Designing a minibinder against a plant 2Fe-2S ferredoxin

The target is a 2Fe-2S ferredoxin from green plants, one of a family of small iron-sulfur proteins that carry electrons.

Target sequence: MLRPILTSSASLCTSGASQHESSPPAEGTETVNITYIDKEGKEHTVAAPIGKSLLEVAHDNEIDLEGACEGSLACSTCHLIFEDEGIYKKLPEPHEDELDMLDLAFGLTDTSRLGCQVLASKELEGARVRIPSASRNFYVDGHKPKPH

The starting binder has 74 residues: PLVHLRASEMLEINEKFRRDPEMIRLKREVRRGNYVSREDVMRAIRRVLREEGLRVSEKMLMRFYYRMLNWLAQ

Here is the predicted structure of the unmutated complex.
């Protein structure tokens, strides 16, 4: 019995090699230091292997970053906010599909990216990325559910 | 002609929205617990873009709107 193409963002890996698992960096891979700032403001500085997505790096280091669609660009749960505009500007221009998904993201900012779409690179040395807070005011157009 | 703004260019234009007197008034209304309509926000965005001489697609206009919506809700 063959599992169908998954519509779920679960950790079920039914096709090809997994690229979202917590795995050690390949030997000889250079790293850059990236700081994740969690929802409570606690900072987590990690060595990010060049070529891994910031979502993968967060998961490899047990940082509480959602990733419901496992980088398939079907959700915005891996939303990260760059604190440094200069570093944000060095990133490759986001594809329109990423921008479309970001438009739906809670806590969207001018320096927002999806962590699954940003690969660690030398330009990201010392970068600081913030995981969005769930706080929200409900009196602007488009009612949003309160966090519980 | 319509201008396509890169993400970094949008960053600079968004700062002009935040300084706009009407947008600041709308943020104050939200903090008071008052409803602010999409039309109110969009009118302010369109005015600032006209002042900057920028004509953008409806898709780009909505992209500005979503960012301002989140800023207003802070």
């Amino acid at each position: 019995m063959l599992r169908p193409i998954l519509t779920s963002s679960a950790s079920l890996c039914t096709s090809g090699a997994s690229q979202h698992e917590s795995s050690p960096p390949a030997e000889g891979t250079e790293t850059v230091n990236i700081t994740y700032i969690d929802k409570e403001g606690k900072e987590h500085t990690v060595a990010a292997p060049i070529g891994k997505s910031l979502l993968e790096v967060a998961h490899d280091n047990e940082i509480d970053l959602e990733g419901a669609c496992e980088g398939s660009l079907a959700c915005s749960t891996c939303h990260l906010i760059f604190e440094d505009e200069g570093i944000y500007k060095k990133l490759p221009e986001p594809h329109e599909d990423e921008l479309d998904m970001l438009d739906l993201a809670f806590g969207l900012t001018d320096t927002s990216r999806l962590g699954c779409q940003v690969l660690a690179s030398k330009e990201l040395e010392g970068a600081r990325v913030r995981i969005p807070s769930a706080s929200r005011n409900f009196y602007v157009d488009g009612h949003k559910p309160k966090p519980h | 002609p319509l201008v396509h703004l890169r993400a970094s260019e949008m960053l600079e234009i968004n700062e002009k929205f935040r300084r706009d007197p009407e947008m600041i008034r709308l943020k104050r209304e939200v903090r008071r617990g008052n409803y602010v309509s999409r039309e109110d926000v969009m009118r302010a965005i369109r005015r600032v873009l006209r002042e900057e001489g920028l004509r953008v697609s409806e898709k780009m206009l909505m992209r500005f709107y979503y960012r301002m919506l989140n800023w207003l809700a802070q």

The site combines a largely acidic helical surface (E85, Y88, K89, E96, L99, D100, D103) with loops around E93, from G107 to T111, and from R136 to G142. The binder meets it mainly with helices 1 and 4 and the loop before helix 3. All structures and outcomes here are computed by a structural model and have not been checked by experiment. Each step makes one or more swaps in the running best and is compared with it.

The first step combines R18Q in binder helix 1 with R67D in helix 4. The predicted effect is strongly negative, with no reliable pose. R18 had formed a salt bridge with target D110, while R67 paired with target D103 and lay against L108. Both positive charges are gone, and aspartate probably repels D103, but the swaps cannot be judged separately.

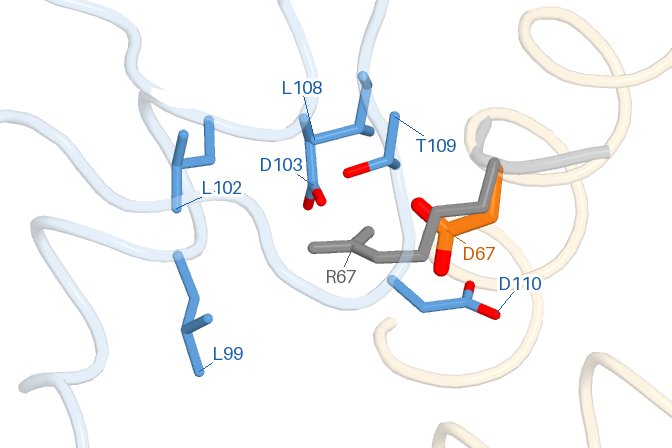
R67D overlaid on the earlier pose near D103 and L108, with the old side chain gray, the new one orange and target residues blue. Each close-up shows one of several predicted models, with close polar atoms joined by dashes; the discussion ignores those that don't recur across predictions.

Next comes E15K in helix 1, which is predicted to be helpful. The glutamate had no stable partner, whereas lysine forms a salt bridge with target E85, a plausible source of the gain. Binder Y35 also settles against target Y139, although binder E12 now lies near the like charge of E85. This design becomes the running best.

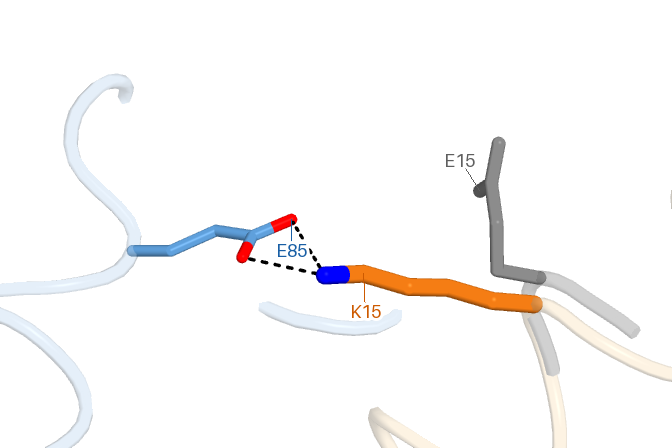
E15K beside target E85.

With I13M in helix 1, R46E in helix 3 and Y66F in helix 4, predicted binding is essentially unchanged. Positions 13 and 46 have no lasting target contact before or after. Phenylalanine rests on target D103 as tyrosine did, suggesting that the hydroxyl is dispensable. Binder Y35 and R63 lose some packing, and the swaps are not kept.

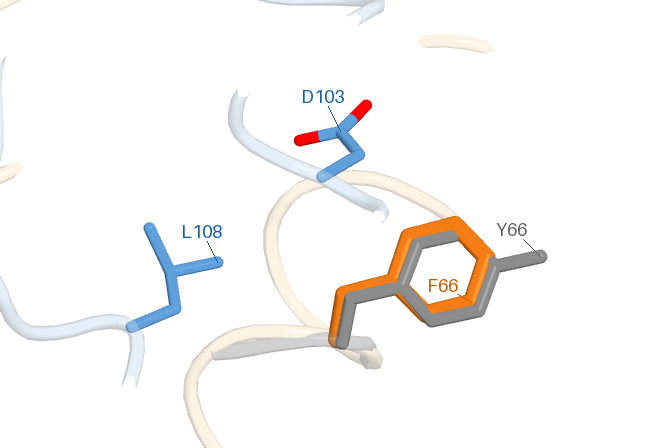
Y66F with target D103 and L108.

The swap N14L, in helix 1, is predicted to be very harmful. Leucine still touches target D110 but cannot make the hydrogen bond that asparagine did, and binder Y35 loses contact with target Y139. Covering a carboxylate without giving it a polar partner is probably costly.

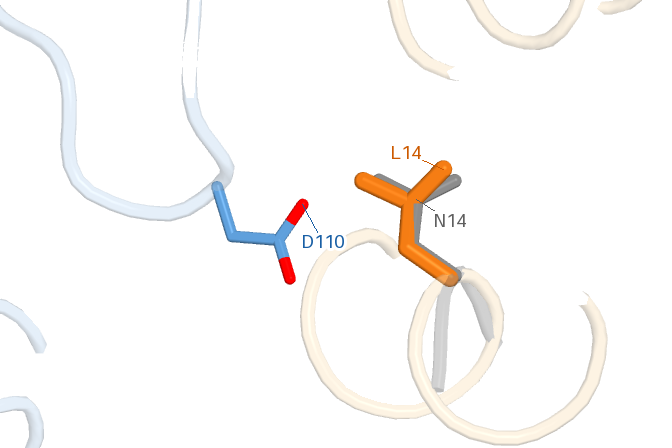
N14L beside target D110.

When S8K in helix 1 is paired with E51R in helix 3, predicted binding is improved. Serine only grazed target K89 and E93, while the longer lysine donates a hydrogen bond to the backbone of K89. Position 51 stays off the interface, though its added positive charge may suit this acidic site. Either swap could contribute, and both enter the running best.

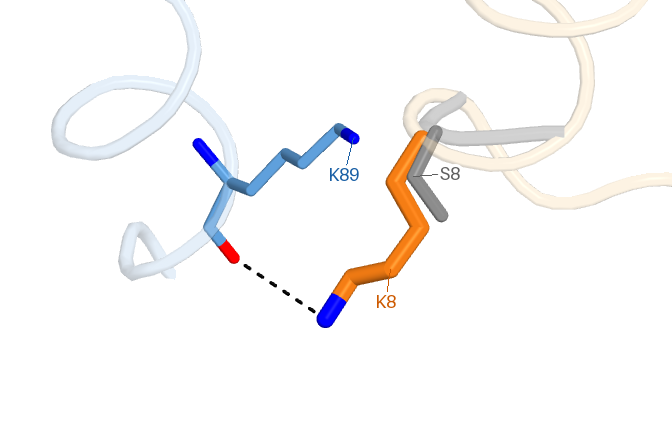
S8K with target K89.

N14L returns alongside Y35F and S37P, in the loop before helix 3, and the predicted effect is negative. The hydrogen bond to target D110 is again missing. F35 lies against target G142 and H143, where tyrosine had brushed Y139, and proline gives up serine's faint contact with D141. The setback is smaller than with N14L alone, though the starting point differs too.

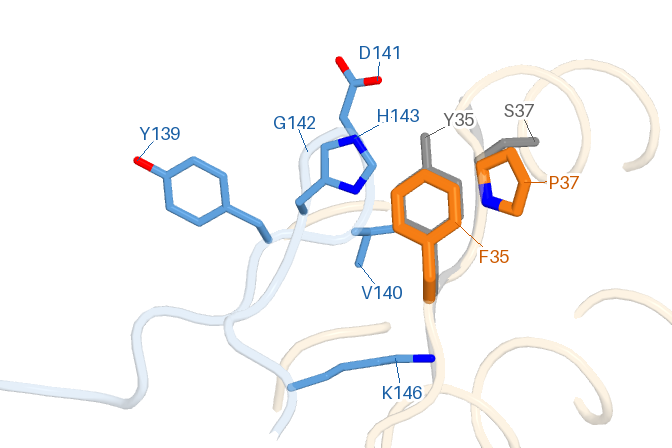
Y35F and S37P near target Y139, D141, G142 and H143.

With N70Y in helix 4, predicted binding is sharply reduced and the binder finds no dependable pose. Asparagine fitted against target G107 and L108 and made a hydrogen bond to the G107 backbone. A bulky ring probably cannot sit so close to this loop.

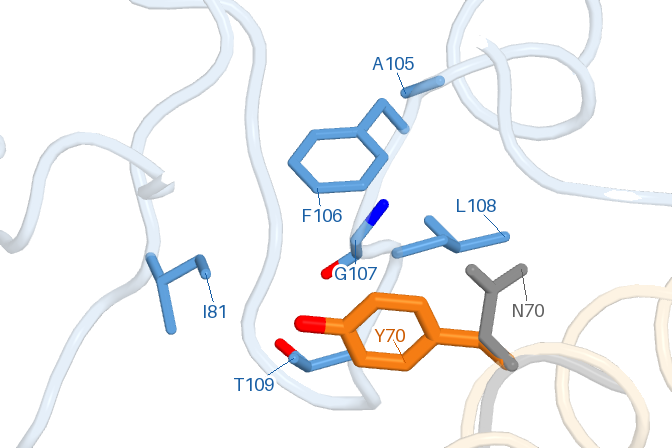
N70Y overlaid on the earlier pose near target G107 and L108.

Two helix 4 swaps, K59N and A73D, are together predicted to be harmful. Lysine formed salt bridges with target E96 and D100, which the shorter, neutral asparagine hardly reaches. Aspartate leaves alanine's contact with target F138 and only skims N137 and V140. Either loss could explain the result.

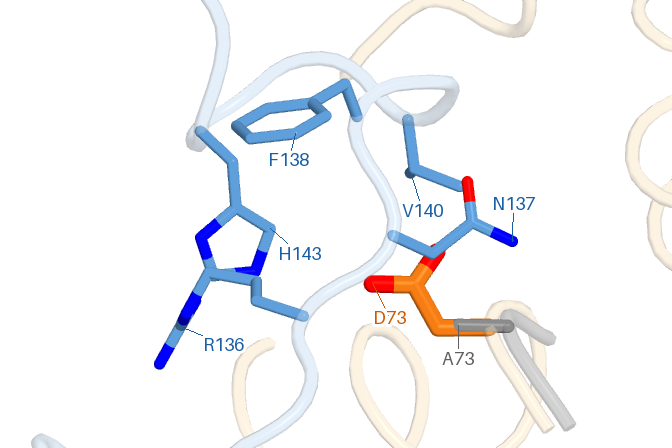
A73D near target N137, F138 and V140.

The next step makes R6Y near the N terminus, K15Q in helix 1 and R63Q in helix 4. Its predicted effect is strongly negative, leaving no trustworthy pose. R6 had lain against target E93, K15 had paired with E85, and R63 had bridged E96, D100 and D103 while resting on L99. Each swap removes a positive charge from beside an acid, so the cost may be shared.

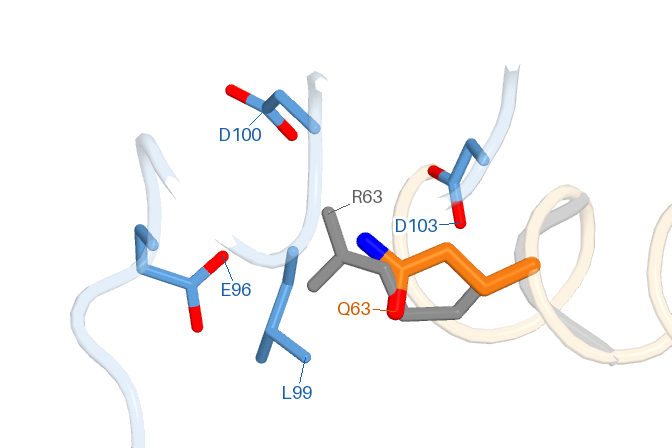
R63Q overlaid on the earlier pose near target E96, L99, D100 and D103.

On its own, R67G in helix 4 is predicted to be very harmful, and the binder's placement becomes uncertain. Glycine can neither pair with target D103 nor cover L108, and it may loosen the helix. Losing this arginine evidently matters even without the opposite charge introduced in the first step.

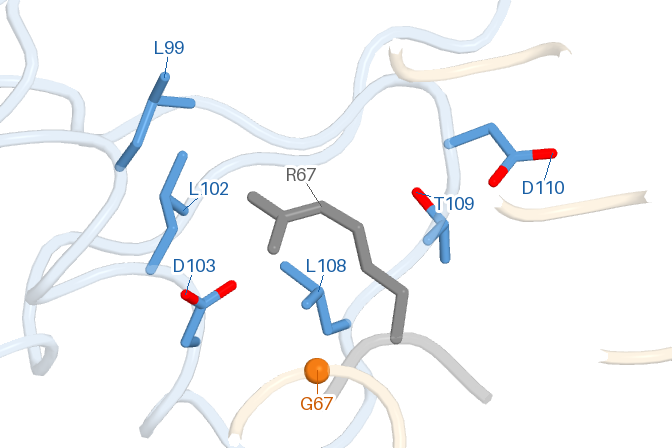
R67G near target D103 and L108.

At the binder's C terminus, A73L and Q74N reduce predicted binding. Leucine touches target V140 and H143 in place of alanine's partner, F138, and position 74 makes no lasting contact either way. As with A73D, a larger side chain misses F138, hinting that a small one fits best, although neither swap is tested alone.

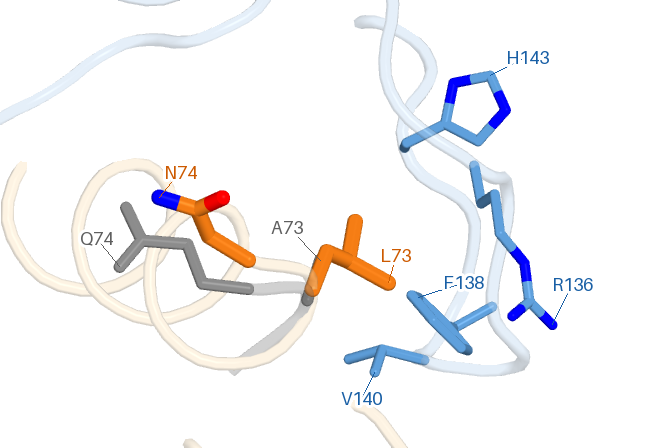
A73L and Q74N near target F138, V140 and H143.

For R38Q in helix 3 with R63Y and N70D in helix 4, the predicted effect is strongly negative, and no convincing pose emerges. R38 had rested on target D141. Tyrosine cannot reproduce the salt bridges of R63, and aspartate lacks the amide hydrogens with which N70 could bond to the target's G107 backbone. Their separate costs are unknown.

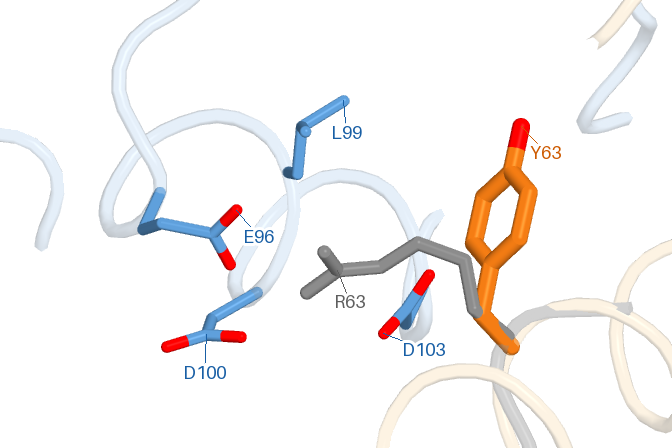
R63Y overlaid on the earlier pose near target E96, D100 and D103.

With A7S and L11F in helix 1, predicted binding is greatly reduced. Serine keeps alanine's contacts with target E93 and P94 and adds a hydrogen bond to E93. Phenylalanine keeps leucine's contacts with E85, Y88 and D110 and also reaches K89 and T111. These contacts do not explain the decline. Crowding is possible, and a broader interface need not be a better one.

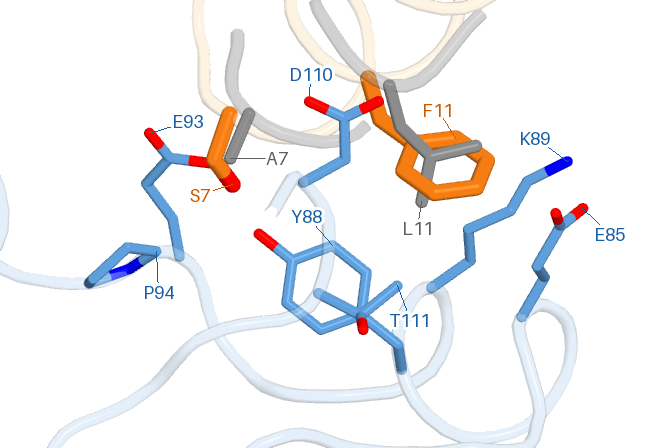
L11F and A7S among target E85, Y88, K89, E93, P94 and D110.

Putting arginine into helices 1 and 4, through K15R and Y66R, is predicted to be very harmful. R15 keeps the salt bridge to target E85 but lies near the positive K89. R66 touches target D103 as tyrosine did, without forming a salt bridge, and binder N70 loses its hydrogen bond to G107. That loss may matter, and a nearby acid clearly does not guarantee that arginine will suit.

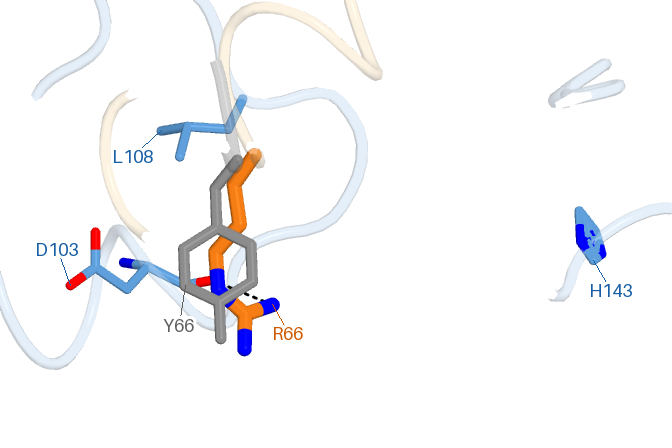
Y66R near target D103 and L108.

The combination of E39P in helix 3 with K59L and A73P in helix 4 has a strongly negative predicted effect and yields no settled pose. E39 had no stable partner, but K59 had paired with target E96 and D100, and A73 had touched F138. Leucine cannot form those salt bridges, and the prolines may distort their helices.

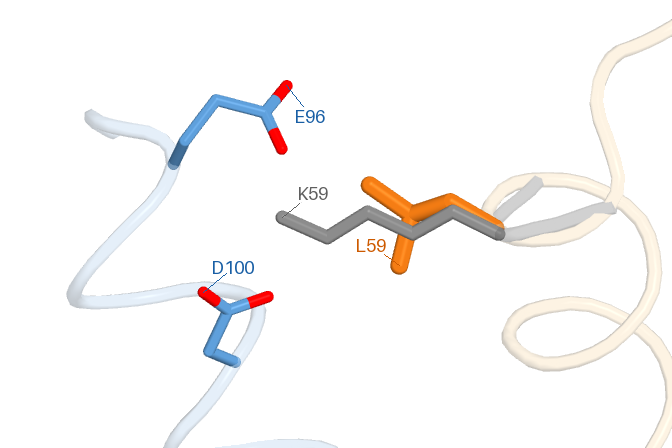
K59L overlaid on the earlier pose near target E96 and D100.

Together, R18K in helix 1, G33S in helix 2 and V41I in helix 3 have a positive predicted effect. Lysine preserves the salt bridge to target D110, and positions 33 and 41 remain without steady target contacts. Elsewhere, binder V30 and N34 gain hydrogen bonds to target R136 and V30 meets F138, while binder L69 leaves V140. The swaps may subtly reposition helix 2 and its loop, though none can be credited alone. All three join the running best.

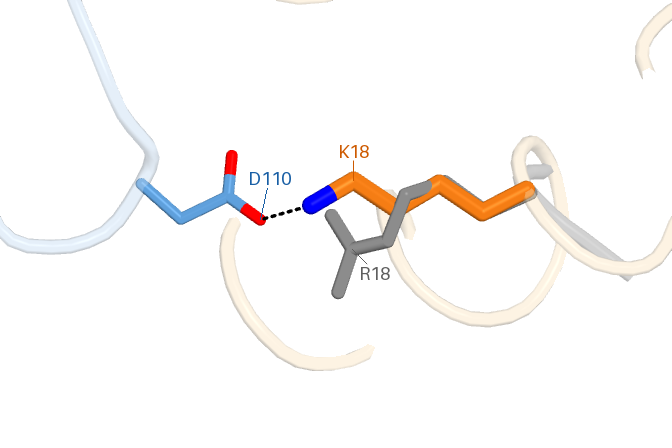
R18K beside target D110.

Made alone, R63V in helix 4 sharply reduces predicted binding and leaves no reliable pose. Valine is too short and nonpolar to replace arginine among target E96, D100 and D103, and it is a poorer helix former. Together with the glutamine and tyrosine variants, this suggests that the position needs both reach and positive charge.

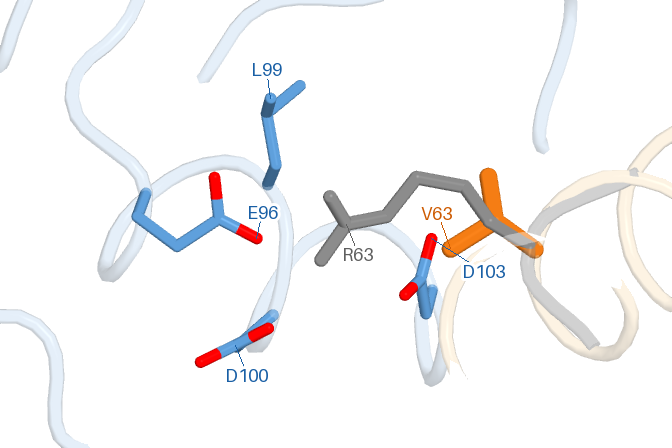
R63V overlaid on the earlier pose near target E96, L99, D100 and D103.

K15R and K18R in helix 1, with N34G in the loop after helix 2, are predicted to be harmful. The arginines retain the lysines' salt bridges to target E85 and D110. Glycine keeps the backbone pairing with Y139 but loses asparagine's hydrogen bond to R136 and its contact with F138, and binder Y35 slips off D141. The loop offers the most visible explanation, though the arginines may contribute.

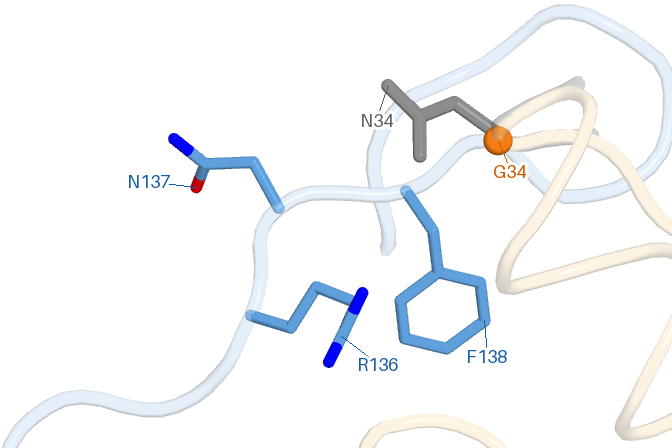
N34G near target R136, N137 and F138.

The best design overall carries S8K, E15K, R18K, G33S, V41I and E51R. Its predicted binding is much improved over the start, and its interface is modelled with confidence.

Final sequence: PLVHLRAKEMLEINKKFKRDPEMIRLKREVRRSNYVSREDIMRAIRRVLRREGLRVSEKMLMRFYYRMLNWLAQ

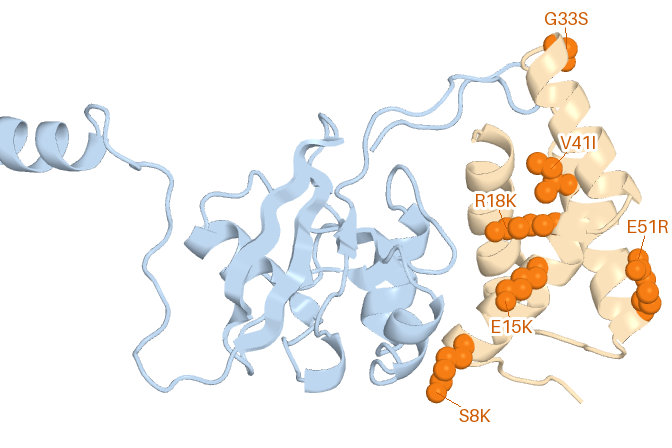
The final complex, with the target pale blue, the binder pale orange and side chains that differ from the start as orange spheres.

The predictions favor a binder that meets this target's acids with well-placed positive charges. Single swaps support R63 against target E96, D100 and D103, R67 against D103 and L108, and lysine at 15 against E85. Combined swaps suggest keeping K59 near E96 and D100, K18 near D110 and K8 near K89. Compact polar side chains are favored at binder positions 14 and 70, where asparagines bond to target D110 and the G107 backbone.

With less certainty, the predictions favor binder A7 and L11 against the target's E93, P94 and Y88, an aromatic ring at 66 against D103, and a small residue at 73 against F138. Binder V30, N34 and V36 hold the target's R136 to D141 loop, largely through backbone hydrogen bonds. The changes to avoid are stripping charge from helix 4, replacing hydrogen-bonding asparagines with hydrophobic residues, enlarging side chains that already fit closely, and putting proline or glycine into the contacting helices.